Interviewer: What surface of the target does this binder cover?

Designer: A patch of beta strands and neighbouring loops on the cyclin-dependent kinases regulatory subunit of Leishmania mexicana. All structures and binding outcomes here are computed, not measured.

Interviewer: The target sequence is: MPAKPAQDFFSLDANGQREALIIIKKLQCKILYSDKYYDDMFEYRHVILPKDLARLVPTSRLMSEMEWRQLGVQQSQGWVHYMIHKPEPHVLLFKRPRT

The starting 89-residue minibinder is: MSVFEFFEEIIEDPEAARELAEAESGSFSEVMKSASRVVDRLEERGKLSRHARRMKKKLDEYAESGEEPENHPLLLHFKNQIEKALKKQ

Each design builds on the best so far, the reference. How does predicted affinity change with K58Y+N80E?

Designer: It falls, so both mutations are dropped. Originally, binder Lys58 in helix 4 lies against target Glu88, and binder Asn80 in helix 5 against target Tyr37. The variant has no reliable placement, though losing a positive charge beside a glutamate may contribute.

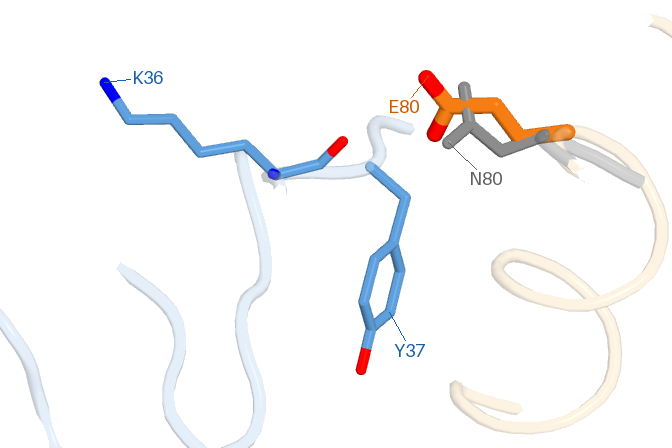
N80E near target Lys36 and Tyr37, with the old side chain gray, the new one orange and target residues blue. Only one of the repeated predictions is pictured each time, with dashes for its possible hydrogen bonds; a bond that most other predictions lack is treated as absent in the text.

Interviewer: Is M1W+S2E good or bad for binding?

Designer: Bad, by prediction. Both original residues, in the binder's opening loop, graze target Glu88 and His90. Added bulk or negative charge might fit poorly there, but the pose is too uncertain to tell.

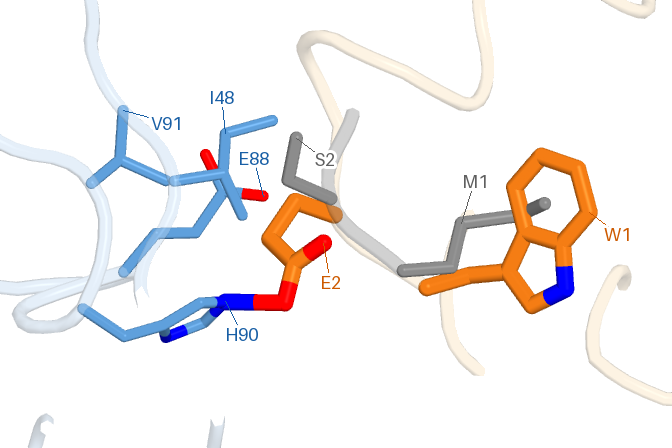
M1W+S2E with target Ile48, Glu88, His90 and Val91.

Interviewer: I need a binder at least as good as the reference. Does H77I+N80W clear that bar?

Designer: No, it is predicted to fall far short. In helix 5, binder His77 rests against target Tyr37 and His46, and binder Asn80 shares that tyrosine. One mutation removes a flat ring and the other adds a large one. Without a trustworthy pose, either could be responsible.

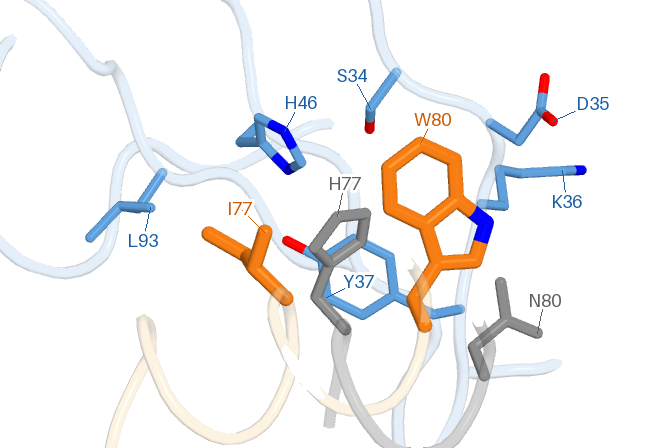
H77I+N80W with target residues including Tyr37 and His46.

Interviewer: Does E5Q+S25N+H77F enhance binding?

Designer: Yes, predicted binding improves, and this becomes the reference. Binder Phe77 keeps the contacts with target Tyr37 and His46, and its less polar ring may suit them better. Binder Gln5 in helix 1 still meets target Ile48, loop position 25 has no lasting contact, and binder Phe4 loses target His85. No single mutation can take the credit.

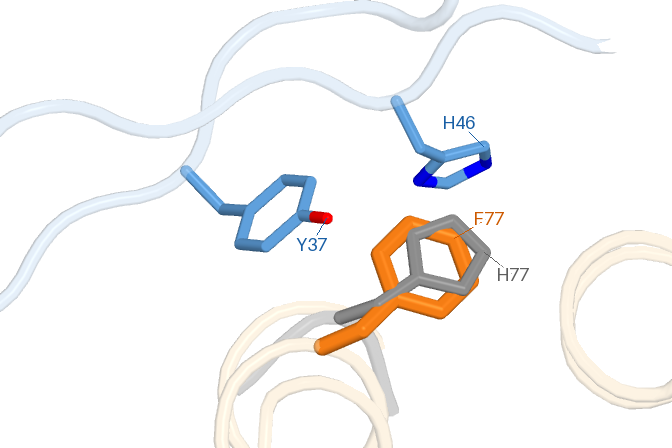
H77F with target Tyr37 and His46.

Interviewer: Would R53E+S65N bind better or worse than the reference?

Designer: Better, as modelled, and both mutations carry forward. Neither helix 4 position holds a target contact before or after. Elsewhere, binder Phe4 regains target His85 and binder Pro73 picks up target Tyr82, but any effect is indirect and the contacts leave its cause unclear.

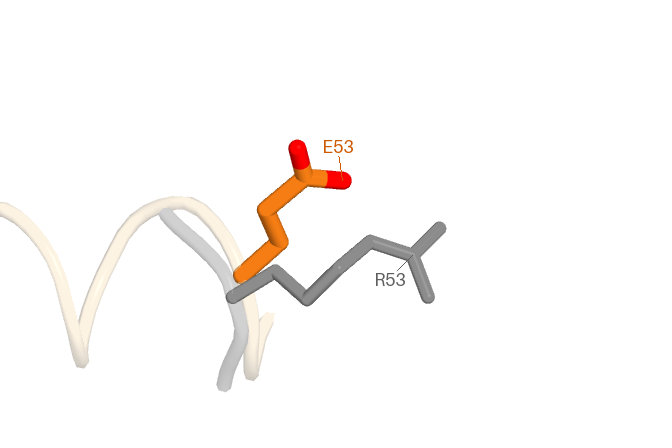
R53E, with no target residue close enough to draw.

Interviewer: What happens to predicted affinity with V3E+Q5A+E53R?

Designer: It falls sharply. In helix 1, binder Glu3 keeps valine's backbone hydrogen bond to target Glu88 and adds a hydrogen bond to target His85, but brings like charges together. Binder Ala5 no longer reaches target Ile48, and binder Tyr62 loses its hydrogen bond to target His85 and its contact with target Pro87. Repulsion and lost packing are plausible causes, though E53R also undoes part of the previous change.

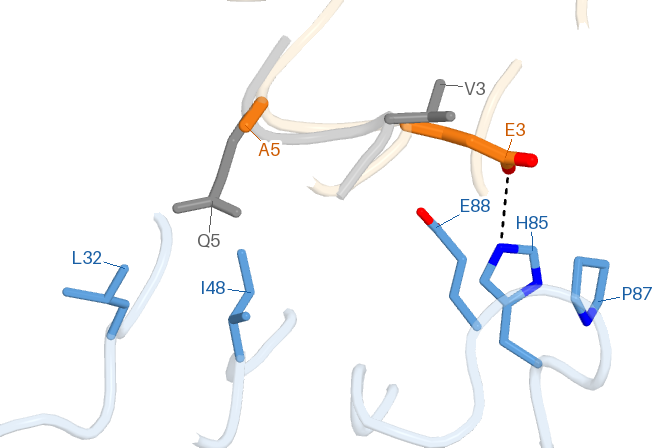
V3E+Q5A with target Leu32, Ile48, His85, Pro87 and Glu88.

Interviewer: Good or bad for binding: E24L+P69E?

Designer: Neither, in the prediction, so the reference stays. Binder position 24 in helix 2 has no steady partner, and position 69 in helix 5 only brushes target Met83 either way. Target His85 trades contact with binder Phe4 for binder Leu74.

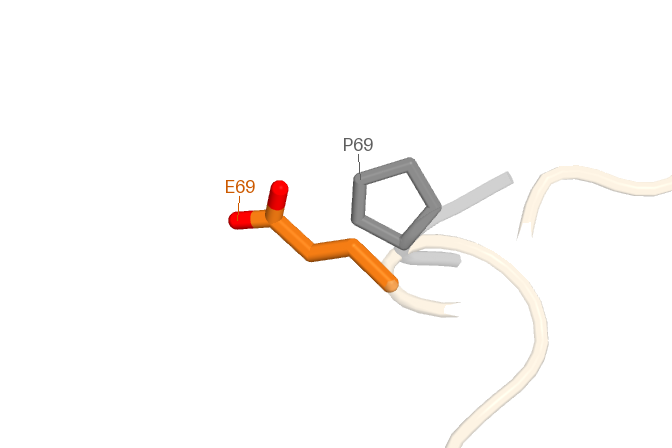
P69E, with no target residue within drawing range.

Interviewer: Is R41K+F77Y at least as good as the reference?

Designer: Yes, it matches it in predicted binding, but is not carried forward. Binder Tyr77 meets target Tyr37 and His46 as phenylalanine does, suggesting that the ring matters more than the hydroxyl. Binder position 41 in helix 3 stays out of contact. Gains along the binder's first residues accompany losses at its Phe4 and Pro73.

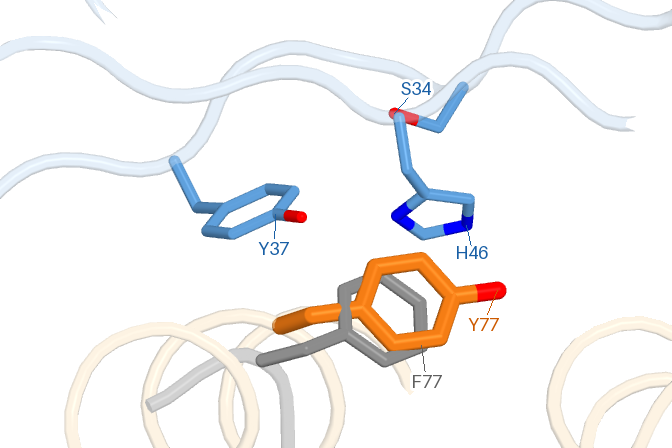
F77Y with target Ser34, Tyr37 and His46.

Interviewer: Does S49E+Y62R strengthen binding?

Designer: No, it greatly reduces predicted binding. Binder Tyr62 in helix 4 hydrogen-bonds to target His85 and lies against both that residue and target Pro87, while binder Ser49, in a loop, has no stable contact. A flexible, charged arginine probably cannot replace that ring and hydroxyl, but the mutations are not separated and no dependable pose emerges.

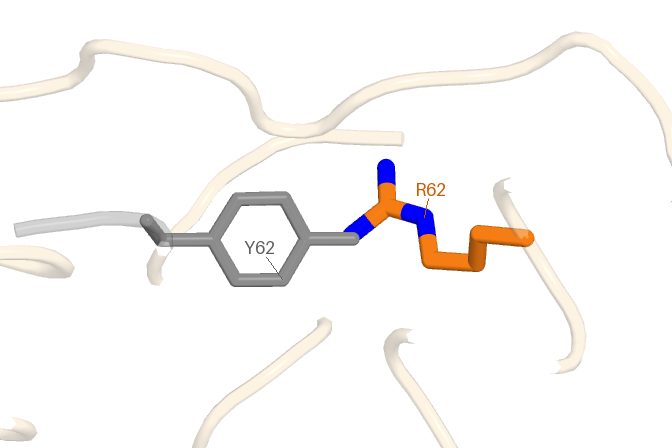
Y62R, with the old binder laid onto the new pose and no target residue near enough to draw.

Interviewer: Would N80S+K84G bind better or worse?

Designer: Worse than the reference, as computed. Binder Asn80 touches target Tyr37 and hydrogen-bonds to the backbone of target Tyr38, whereas serine only skims the former. Glycine removes binder Lys84's salt bridge to target Asp35 and may loosen helix 5. New hydrogen bonds from binder Lys58 and His72 apparently do not compensate.

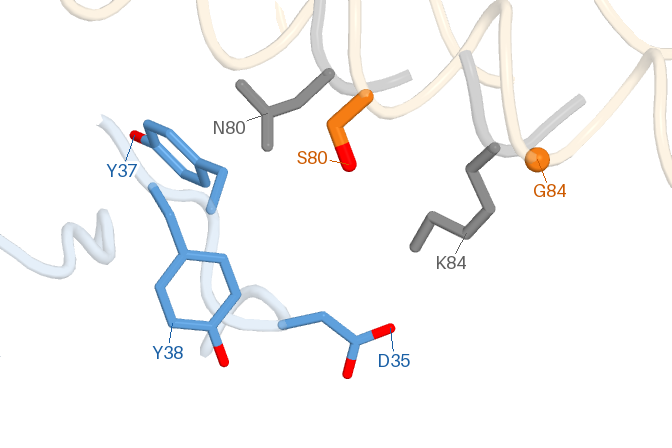
N80S+K84G with target Asp35, Tyr37 and Tyr38.

Interviewer: Describe the change in predicted affinity from S2N+V3K.

Designer: It drops steeply. The new contacts look attractive: binder Asn2 settles against target Glu88 and Val91, and binder Lys3 adds a salt bridge to that glutamate. Yet binder Tyr62 again loses its hydrogen bond to target His85 and its packing with target Pro87. Designs with either charge at binder position 3 share these losses, suggesting that a long, charged side chain disturbs the neighbouring fit.

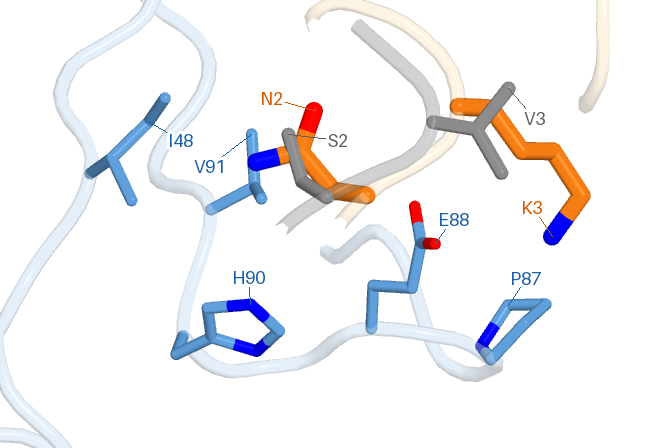
S2N+V3K with target residues including Pro87, Glu88 and Val91.

Interviewer: Is Q5E+F77W good or bad for binding?

Designer: Good, by prediction, and it becomes the reference. Binder Trp77 offers target Tyr37 and His46 a broader ring, while the restored binder Glu5 reaches target Leu32 as well as Ile48. Binder Lys58 gains a hydrogen bond to the backbone of target Pro87, and binder Tyr62 one to target Glu88, although binder Phe4 and Pro73 lose some packing. Either mutation could drive the gain.

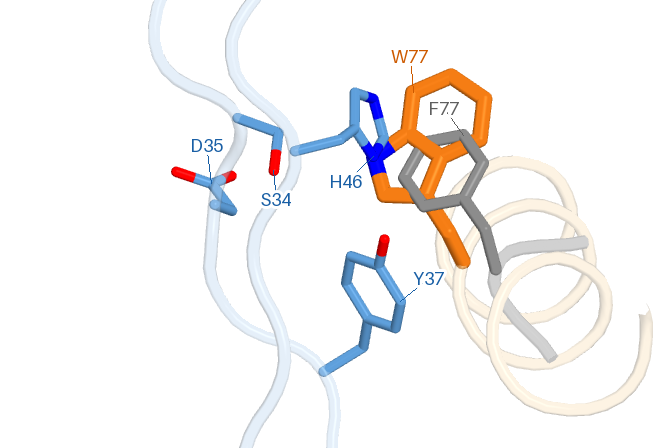
F77W with target Ser34, Asp35, Tyr37 and His46.

Interviewer: Does V3A+K58E at least equal that reference?

Designer: No, its computed binding falls far short. Binder Val3 and Lys58 both lean on target Glu88. Alanine offers less surface, and glutamate would put an acid beside an acid. Both explanations are inferences, since the variant cannot be placed with confidence.

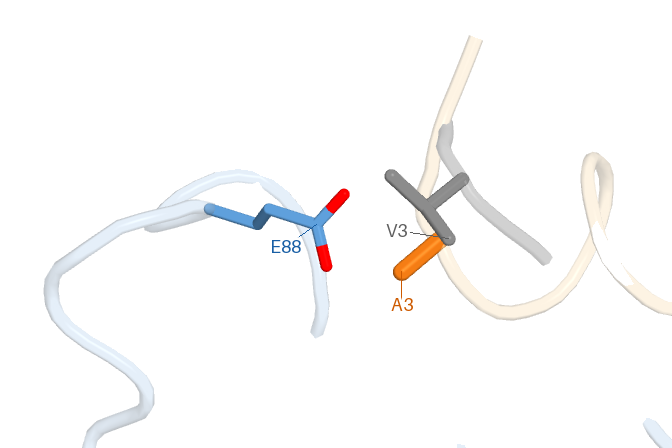
V3A with target Glu88.

Interviewer: Does E5Q+P69E+W77F enhance binding?

Designer: No, modelled binding weakens. Binder Gln5 loses target Leu32, binder Phe77 keeps tryptophan's partners with a smaller ring, and the hydrogen bonds recently gained by binder Lys58 and Tyr62 disappear. Binder Glu69 only brushes target Met83 and also appears in an earlier neutral design, so reversing Q5E+F77W is the likelier cause.

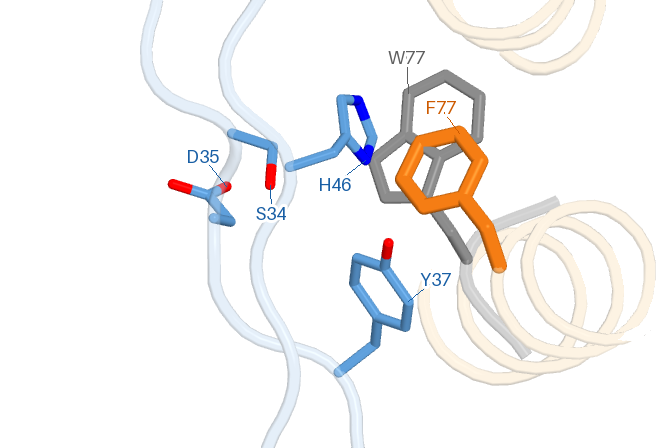
W77F with target Ser34, Asp35, Tyr37 and His46.

Interviewer: Would K58Y+L74Q bind better or worse than the reference?

Designer: Far worse, as predicted. Binder Tyr58 hardly reaches target Pro87 and Glu88, giving up lysine's hydrogen bond and packing. In helix 5, binder Leu74 lightly touches target Tyr37, His46, His85 and Leu93. Glutamine there gains a hydrogen bond to target His85, but may be too polar for those surroundings. Both designs containing K58Y fare poorly, though neither isolates it.

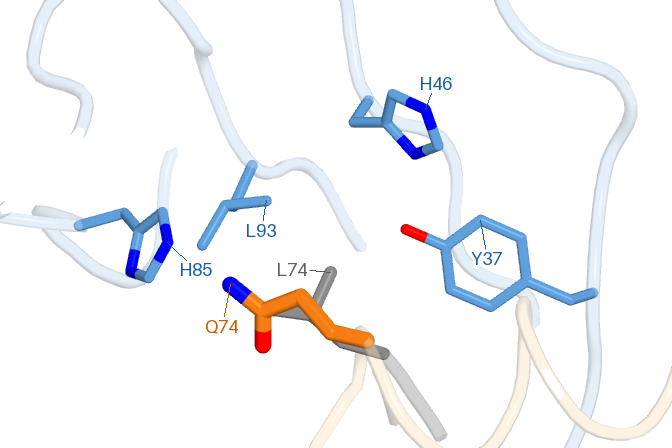
L74Q with target Tyr37, His46, His85 and Leu93.

Interviewer: Which design is best overall?

Designer: The one from the Q5E+F77W step. It differs from the start by S25N+R53E+S65N+H77W and is predicted to bind far better, with a confidently modelled interface.

Its sequence is: MSVFEFFEEIIEDPEAARELAEAENGSFSEVMKSASRVVDRLEERGKLSRHAERMKKKLDEYAENGEEPENHPLLLWFKNQIEKALKKQ

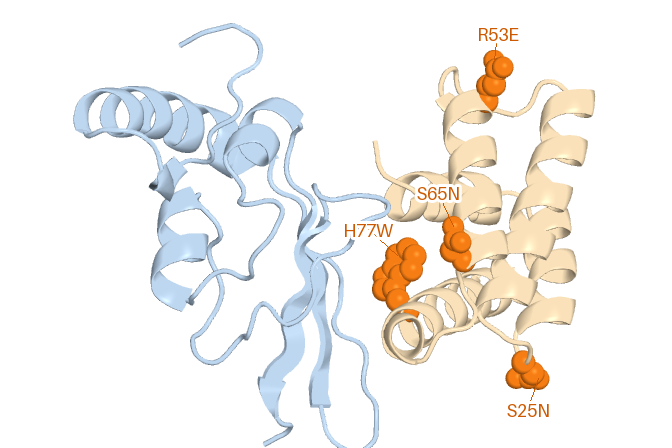
The whole final complex, with the target pale blue, the binder pale orange and side chains that differ from the start as orange spheres.

Interviewer: What does this target want from a binder?

Designer: The predictions favor an aromatic ring at binder position 77 against target Tyr37 and His46, with tryptophan in the best design. Along the target loop carrying His85, Pro87 and Glu88, they favor the binder's compact Val3, positive Lys58 and hydrogen-bonding Tyr62. Binder Phe4 covers target His46 and Val91, and binder Glu5 is long enough to reach target Leu32 and Ile48. They also favor keeping binder Leu74 nonpolar, Asn80 in place, and Lys84 paired with target Asp35.

They disfavor designs that put either charge at binder position 3, replace its Lys58 or Tyr62, remove the ring at 77, or shorten 80 and 84 together. Because the mutations come in groups, each preference is an inference. A new salt bridge or hydrogen bond can accompany weaker predicted binding, so check what the neighbouring residues lose.